# Recognition of SecB by a nanobody

The target is the protein-export protein SecB from Jannaschia sp.

Target sequence: MSDASANGDATEGAAPAAAQLPKMQILGQFIRDLSFENAAVQYGTATQGQPDIQVQVALDARKRTVDNQYDVIMKLKIESKTKDEDAPKSIFLIELEYGGVFLIENIAEQQLHPFLMIECPRMLFPFVRRIISDMTRDGGYPPLNLDQIDFVALYRQQIAARQAQQPVGTA

Starting nanobody (both chains are numbered sequentially): QLQLVESGGGLVQAGGSMRLSCAASGSIGDYYYGWHRQAPGKQRELVAAIFGGSTFYDDSVKGRFTISRDNTKNTVYLQMNSLKVEDTAVYYCARLIFGSPGNDDYWGQGTQVTVSS

Modelled complex:
């Protein structure tokens, strides 16, 4: 038993809660949807030289019913085509939806959505990069190793575009 | 396919109140929803957004507008109080998916709000 211990009183020196840093854990990851159309093999397309490869990226997020948990889905569309200026022919098409479940704590309300669109996809990208590389190799092509995506730039571009974007009508 | 339909717009005097509704054709879920507006001769701007329990407001409407969601009615609301003439615009509801140009955002057709002095 300690005679000299100060204990149990409310200290006025408690640090403000605003000093805590954001915390993130990846609770799980998954392929939500994956398709691979190997057009050159299916249709016998002659492929010479370097293909023209286009990559499109979309990011979607949902709050889960469990507090502080979120789904983040990275959607990729990758088209490889011949460089024939008059009639480019499809070589392959990959569509991937790759998701993660994130636990995020100590984050300011205004910073949550940018965090989900920047930091979370950054964490998922290495796995997506591996899947694309493996799929193209297994499709009979040189492995496609995606370049890094600047998610900060993507987010900023999308915020600016929404101020100028015209509404898309209902189908 | 998700469809969004805005309602509740109209003519209102300055200082008045109005509530806009954005009804979804299916479950809205806890995705990112925003109300945007486009005033005559101006670019469309995000006014308020809701994601999970978090909300965002443009500085020009903070304290006067409130965004909310009722998942049982598949509806997102915008309560507008202390309306000003400069709030006159077409108001659009959207479910936003961030991505490349030509992304998969879902937009309503808009509802006109006119604030008279």
């Amino acid at each position: 038993m300690s005679d000299a211990s100060a204990n149990g009183d409310a200290t006025e020196g408690a640090a403000p809660a605003a000093a805590q840093l954001p915390k993130m854990q990846i609770l799980g990851q998954f392929i939500r949807d994956l398709s691979f159309e190997n057009a050159a093999v299916q249709y016998g397309t002659a492929t010479q030289g370097q293909p023209d490869i286009q990559v499109q990226v979309a990011l979607d997020a949902r709050k889960r019913t469990v507090d502080n948990q979120y789904d983040v889905i990275m959607k990729l569309k990758i088209e490889s085509k011949t460089k024939d200026e008059d009639a480019p022919k499809s070589i392959f098409l990959i569509e991937l939806e790759y998701g993660g479940v994130f636990l995020i704590e100590n984050i300011a309300e205004q910073q949550l959505h940018p965090f989900l669109m920047i930091e979370c996809p950054r964490m998922l990208f290495p796995f997506v990069r591996r899947i694309i590389s493996d799929m193209t190799r297994d499709g009979g092509y040189p492995p496609l190793n995606l370049d890094q995506i600047d998610f900060v730039a993507l987010y900023r571009q999308q915020i600016a575009a929404r101020q100028a974007q015209q509404p898309v009508g209902t189908a | 396919q998700l469809q969004l339909v805005e309602s509740g717009g109209g003519l209102v005097q300055a200082g008045g109140s109005m509530r806009l509704s954005c009804a979804a054709s299916g479950s809205i879920g806890d995705y990112y929803y925003g109300w945007h507006r486009q005033a005559p001769g101006k670019q469309r701007e995000l006014v308020a957004a809701i994601f999970g329990g978090s909300t965002f407001y443009d500085d020009s409407v903070k304290g006067r507008f409130t965004i909310s969601r009722d998942n049982t009615k598949n509806t997102v609301y915008l309560q507008m109080n202390s309306l000003k003439v400069e709030d006159t615009a077409v108001y659009y509801c959207a479910r936003l998916i961030f991505g490349s140009p030509g992304n998969d955002d879902y937009w309503g057709q808009g509802t006109q709000v006119t604030v008279s002095s």

All structures and effects on binding described here are computational predictions, not measurements.

## 1. F51L+T55Y

The first variant changes two residues in the binder's CDR2, replacing the ring of Phe51 with leucine and the small Thr55 with tyrosine. The starting design, which serves as the baseline, cannot be placed reliably on the target, so neither residue has known partners. Should F51L+T55Y be made, recognition of the target is predicted to deteriorate.

The variant's placement is also uncertain, and no contact explains the loss. Both mutations are dropped.

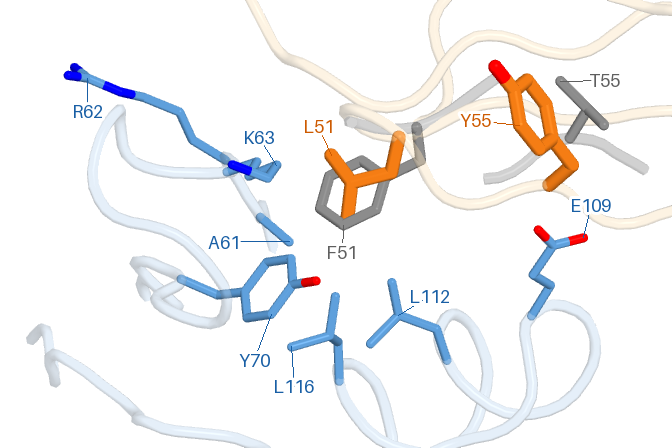
F51L+T55Y with target residues including Ala61, Tyr70, Glu109 and Leu112, with old side chains in gray, new ones in orange and the target's residues in blue. In every panel, a dashed line is a polar contact in that particular model; the text goes by what most predictions agree on, which may be fewer bonds.

## 2. Y31L+F98N

Two of the binder's aromatic residues are replaced, Tyr31 in CDR1 by leucine and Phe98 in CDR3 by polar asparagine. Neither has assignable contacts in the baseline. On evaluation, Y31L+F98N is expected to bind more weakly than the baseline.

No dependable binding mode emerges. Losing aromatic surface may be costly, but the two effects cannot be separated. The starting design stays.

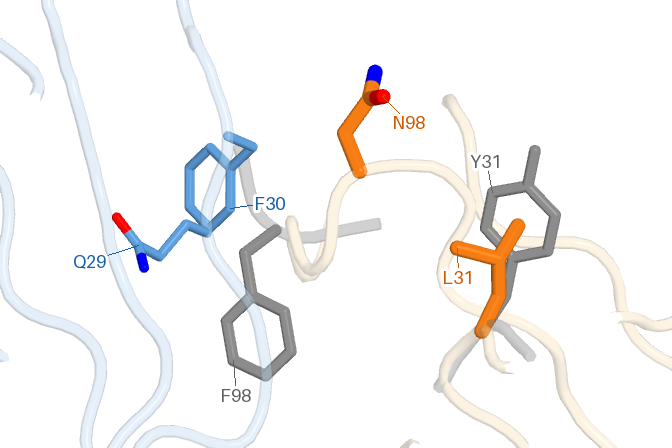
Y31L+F98N with target Gln29 and Phe30, the old binder superimposed on the new pose.

## 3. S54H

Binder Ser54 in CDR2, whose partners are likewise undefined, trades its hydroxyl for a larger imidazole ring. The calculations indicate that S54H is roughly neutral toward complex formation.

The complex remains ill defined, leaving no structural explanation. Serine is retained.

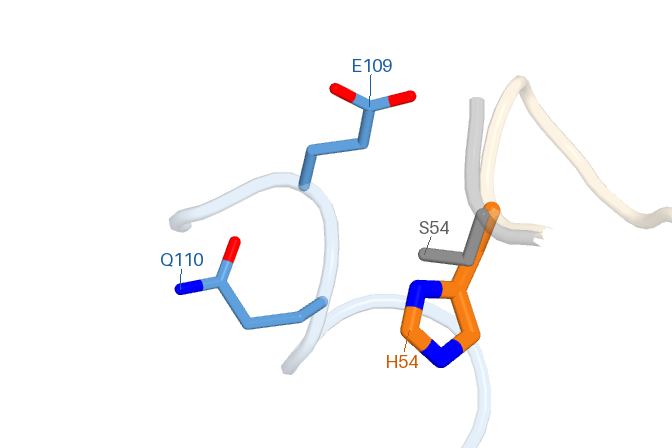
S54H with target Glu109 and Gln110, the old binder overlaid on the new pose.

## 4. T55K

Binder Thr55, which has no established contacts, becomes a long, positively charged lysine. In predicted binding, T55K versus the baseline gives the advantage to the variant.

The nanobody now adopts a credible position, yet Lys55 has no lasting contact with the target. A distant attraction to target Glu109 is conceivable, but direct contacts do not explain the gain. T55K enters the baseline.

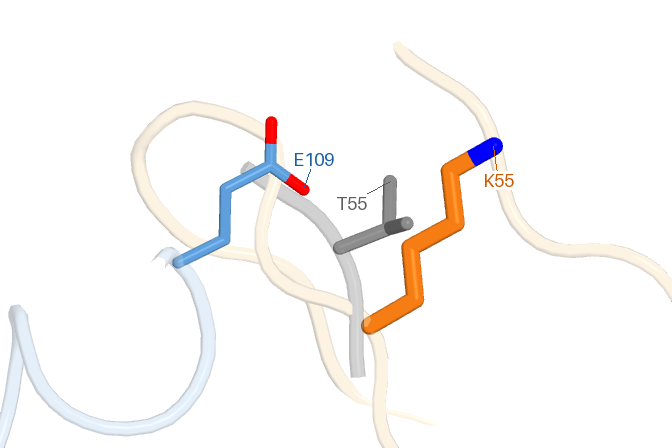
T55K shown with target Glu109.

## 5. S100I

Binder Ser100 in CDR3 forms a main-chain hydrogen bond with the backbone of Val57, in a target strand. Consider S100I, which puts a branched hydrocarbon here. Relative to the baseline, modelled affinity is lowered.

The variant can no longer be positioned with confidence. Isoleucine has the same backbone groups as serine, so the likely difficulty is bulk that crowds the loop as it approaches the strand. Ser100 stays.

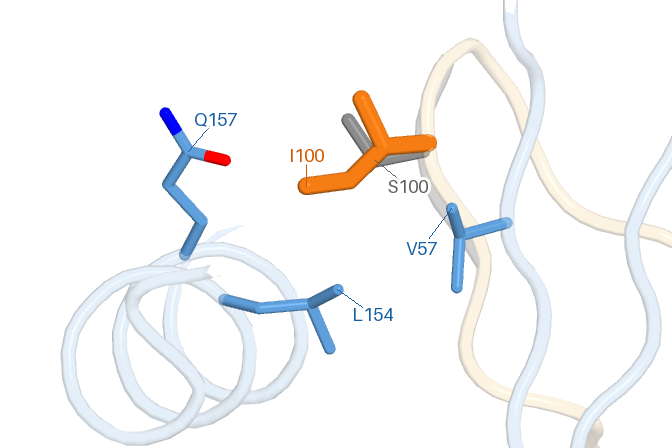
S100I with target Val57, Leu154 and Gln157.

## 6. G53K+S54G

In the binder's CDR2, Gly53 only grazes target Glu109, while Ser54 rests against that residue and hydrogen-bonds to its backbone. Swapped into the baseline, G53K+S54G leaves predicted binding about the same.

Lys53 brushes target Lys63 and Glu109, and Gly54 keeps only slight contact with Glu109. The whole binder shifts: its framework residues Gln38, Gln43 and Arg44 reach target Pro167, Ala164 and Gln165, while its Ser100 and Pro101 release target Val57 and Gln56. These gains and losses may cancel. The pair is not kept.

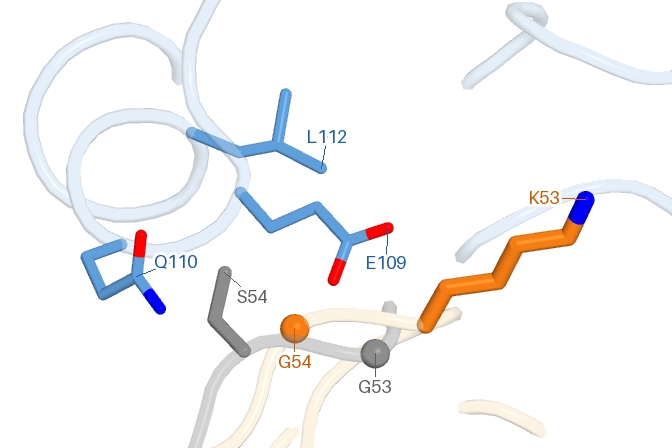
G53K+S54G with target Glu109, Gln110 and Leu112.

## 7. D30E+D104N

Binder Asp30 in CDR1 lies against target Lys63, their backbones hydrogen-bonded, and binder Asp104 in CDR3 lightly touches target Ala58. The mutations lengthen the first acid and neutralize the second. Should D30E+D104N be made, recognition is predicted to improve.

Glu30 preserves the interactions with Lys63, and Asn104 skims target Val57 and Ala58. Elsewhere, binder Phe51 gains contact with target Lys63, and binder Phe98 with target Met117. The aromatic rings may sit better, or removing a negative charge may ease approach to the strand bearing target Asp60. Neither mutation can be credited alone, and both join the baseline.

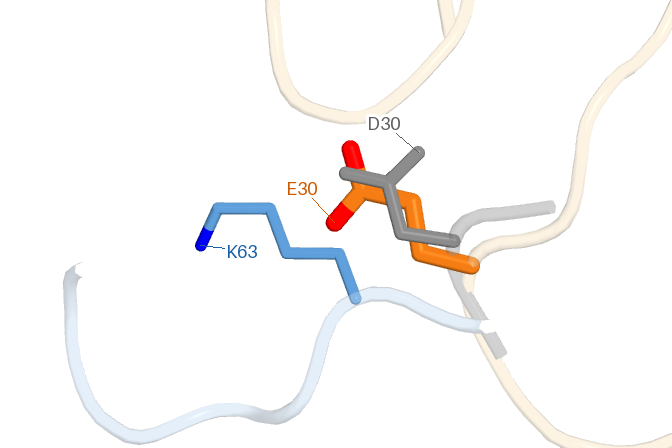
D30E beside target Lys63.

## 8. G99F

Binder Gly99 in CDR3 hydrogen-bonds through its backbone to Gln158, in a target helix. G99F installs a large ring where there is no side chain. On evaluation, this variant is predicted to bind far more weakly than the baseline.

Its position on the target becomes uncertain. This part of the loop runs between a target strand and helix, and probably needs glycine's small size or its freedom of backbone angles. Nearby hydrophobic residues do not guarantee room for a ring. Gly99 is retained.

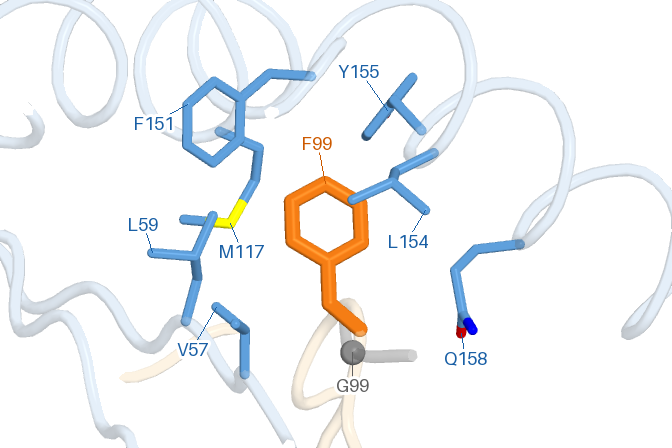
G99F with target residues including Val57, Leu59, Met117, Tyr155 and Gln158.

## 9. Y32L+G53K

Binder Tyr32 in CDR1 leans on His113 in a target helix, and binder Gly53 has marginal contact with target Glu109. They become leucine and lysine, respectively. The calculations indicate that Y32L+G53K strongly favors complex formation.

Leu32 maintains contact with His113, and Lys53 now lies against Glu109. Binder Arg95 is no longer near the like charge of target Lys75, although binder Phe51 loses target Lys63 and binder Ile97 loses a backbone hydrogen bond to target Arg162.

A compact leucine may fit the helix better while lysine adds contact at an acidic site. G53K brings no gain alongside S54G in variant 6, which hints at a role for Leu32 or a need for Ser54 but isolates neither. Both mutations are carried forward.

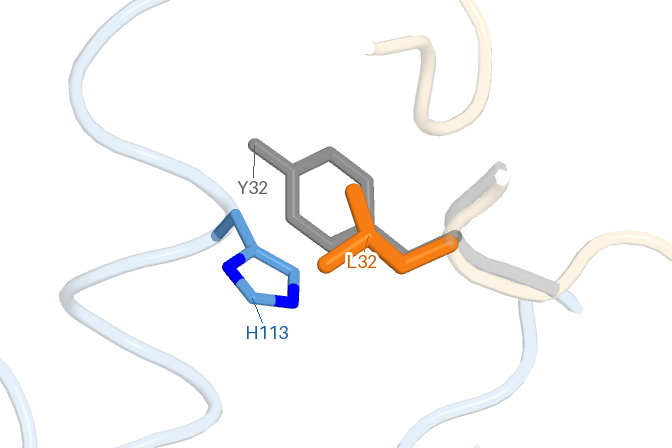
Y32L beside target His113.

## 10. E30D+L32E

Binder Glu30, which pairs its backbone with target Lys63, returns to aspartate, and binder Leu32, against target His113, becomes glutamate. In computed binding, E30D+L32E versus the baseline gives the advantage to the baseline.

Asp30 keeps the same contacts. Glu32 still meets His113, now with a hydrogen bond, and forms a salt bridge with target Arg162; binder Lys53 also bridges to target Glu109. However, binder Phe51 parts from His113, and binder Ser54 loses its bond to Glu109. The new polar interactions may not repay these losses and the cost of stripping water from a carboxylate. The variant is set aside.

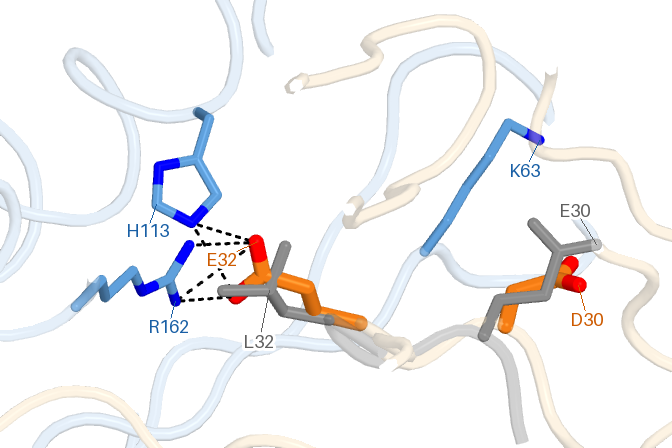
E30D+L32E with target Lys63, His113 and Arg162.

## 11. G52V+P101G

Binder Gly52 in CDR2 just reaches target Lys63, while binder Pro101 in CDR3 rests on target Gln56. Consider G52V+P101G, which adds bulk to one loop and flexibility to the other. Relative to the baseline, expected affinity is neither appreciably raised nor lowered.

Val52 nestles against target Lys63 and Leu112, whereas Gly101 only skims target Gln56, Val168 and Gly169. Binder Phe51 loses target Tyr70, and binder Ser54 its bond to target Glu109. Contact gained in one place plausibly offsets contact lost in others. The baseline is unchanged.

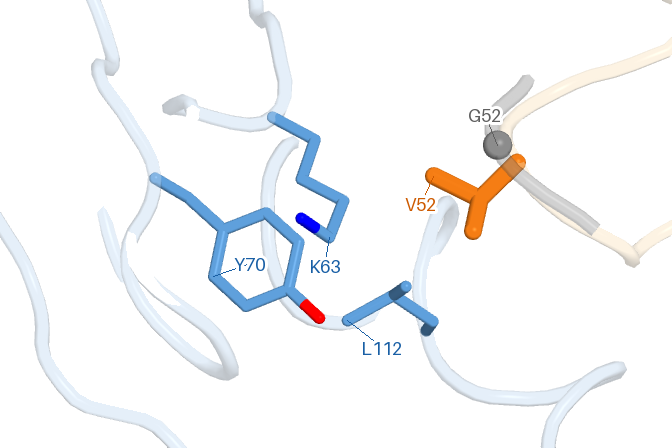
G52V with target Lys63, Tyr70 and Leu112.

## 12. L32S+I97Q

Two hydrophobic binder residues become polar: Leu32, against target His113, and Ile97 in CDR3, against target Asp60. Swapped into the baseline, L32S+I97Q severely impairs predicted binding.

No reliable arrangement of the complex remains. Even polar target residues offer surfaces for packing, and serine and glutamine probably cover them less well than the branched hydrocarbons do. Either mutation could dominate, and neither is kept.

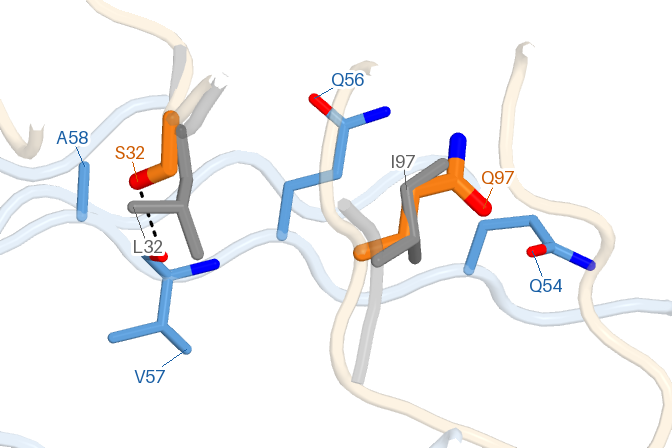
L32S+I97Q with target Gln54, Gln56, Val57 and Ala58, the old binder superimposed on the new pose.

## 13. S54Y

Binder Ser54, hydrogen-bonded to the backbone of target Glu109, becomes a much larger tyrosine. Should S54Y be made, recognition is predicted to continue essentially unaltered.

Tyr54 gives up that bond and lies against target Gln110 and His113. The backbone of binder Lys55 bonds to Gln110, while binder Phe98 loses target Met117. Ring packing appears to be an even exchange for what is lost, suggesting a tolerant position. Serine stays.

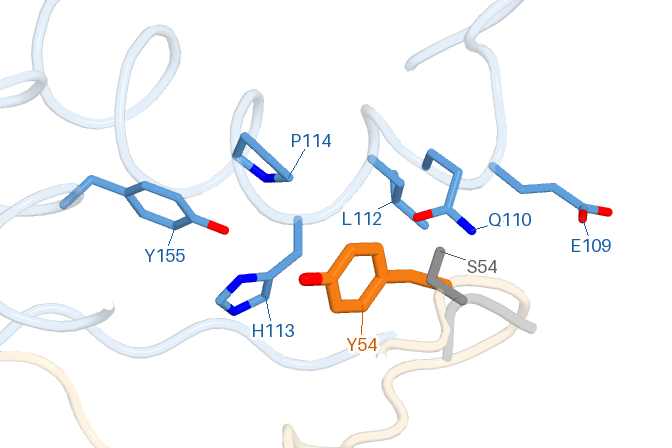
S54Y with target residues including Glu109, Gln110 and His113.

## 14. L32K+F98L

Binder Leu32, beside target His113, becomes lysine, and binder Phe98 becomes leucine. Phe98 pairs its backbone with target Leu59 and sits among target His113, Met117, Tyr155, Gln158, Ile159 and Arg162. On evaluation, L32K+F98L is expected to bind far more weakly than the baseline.

The variant has no trustworthy placement. Leucine may underfill the space between the target helices, and Lys32 may be repelled by target Arg162, which glutamate at that position can reach. Their shares in the loss are unknown, and both are discarded.

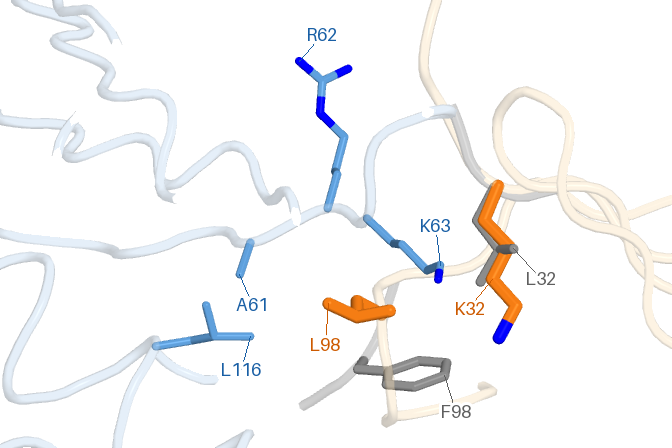
L32K+F98L with target Ala61, Arg62, Lys63 and Leu116, the old binder overlaid on the new pose.

## 15. F51L+K53N

Binder Phe51 fits between target strand residues Ala61, Arg62 and Tyr70 and helix residues Leu112, His113 and Leu116. Binder Lys53 lies along target Glu109. Both side chains shrink, and the second loses its charge. The calculations indicate that F51L+K53N strongly disfavors complex formation.

The binding mode is no longer well defined. Leucine probably cannot span the site as the ring does, and asparagine lacks lysine's reach. F51L also accompanies a loss in variant 1, but is not isolated in either case. The baseline stands.

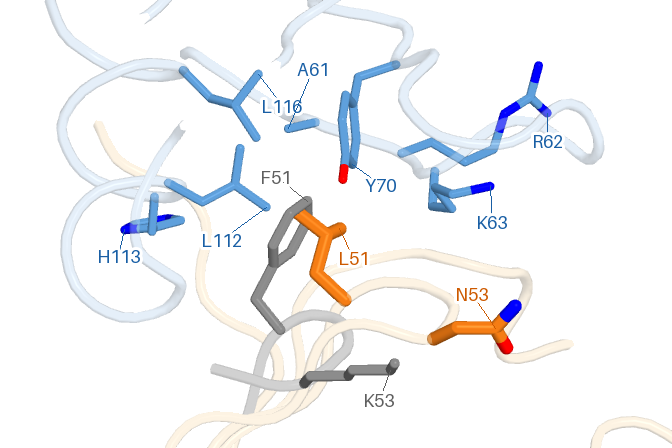
F51L+K53N with target residues including Ala61, Tyr70, Leu112, His113 and Leu116.

## 16. K55T

Binder Lys55, which has no persistent partner on the target, reverts to threonine. In predicted binding, K55T versus the baseline is effectively a tie.

Thr55 grazes target Gln110, and binder Gln43 gains packing against target Gln165. The lysine that helps in variant 4 thus seems dispensable here, perhaps because later mutations hold the interface in place. The reversion is not adopted.

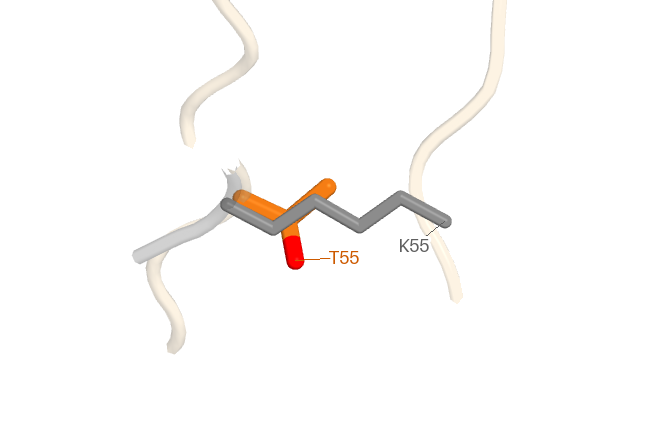
K55T, with no target residue near enough to be drawn.

## The resulting design and the target's preferences

The best design is variant 9, which carries D30E+Y32L+G53K+T55K+D104N. It has a confidently modelled interface and is predicted to bind far better than the starting nanobody.

Final sequence: QLQLVESGGGLVQAGGSMRLSCAASGSIGEYLYGWHRQAPGKQRELVAAIFGKSKFYDDSVKGRFTISRDNTKNTVYLQMNSLKVEDTAVYYCARLIFGSPGNNDYWGQGTQVTVSS

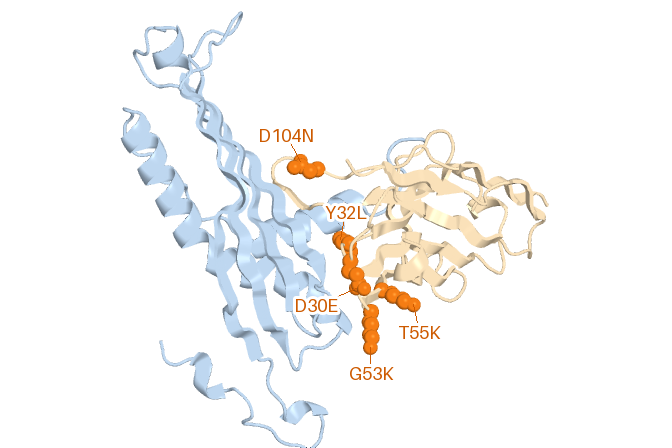
The whole final complex, with the target in pale blue, the binder in pale orange and side chains that differ from the start as orange spheres.

The predictions favor aromatic anchors at binder positions 51 and 98, with Phe51 between the target's strands and the His113 helix, and Phe98 between that helix and the one bearing Tyr155. Backbone hydrogen bonds align binder Glu30, Phe98 and Ser100 with target Lys63, Leu59 and Val57. Small residues at binder positions 99 and 100 appear to permit this close approach.

Around this core, the favored design has aliphatic Leu32 and Ile97, a long Lys53 against target Glu109, and neutral Asn104, although the evidence for each comes from paired mutations. Binder Arg95 and Asp105 form salt bridges with target Asp60 and Arg162, and framework Gln43, Glu45 and Leu46 meet the target between Arg162 and Gln165; these binder residues are untested by mutation. Binder positions 54 and 55 tolerate the alternatives tried once the interface is established.

The predictions argue against bulk at binder positions 99 and 100, and against combinations that shrink the aromatic anchors or put polar or charged side chains at 32 and 97, even when a new salt bridge results.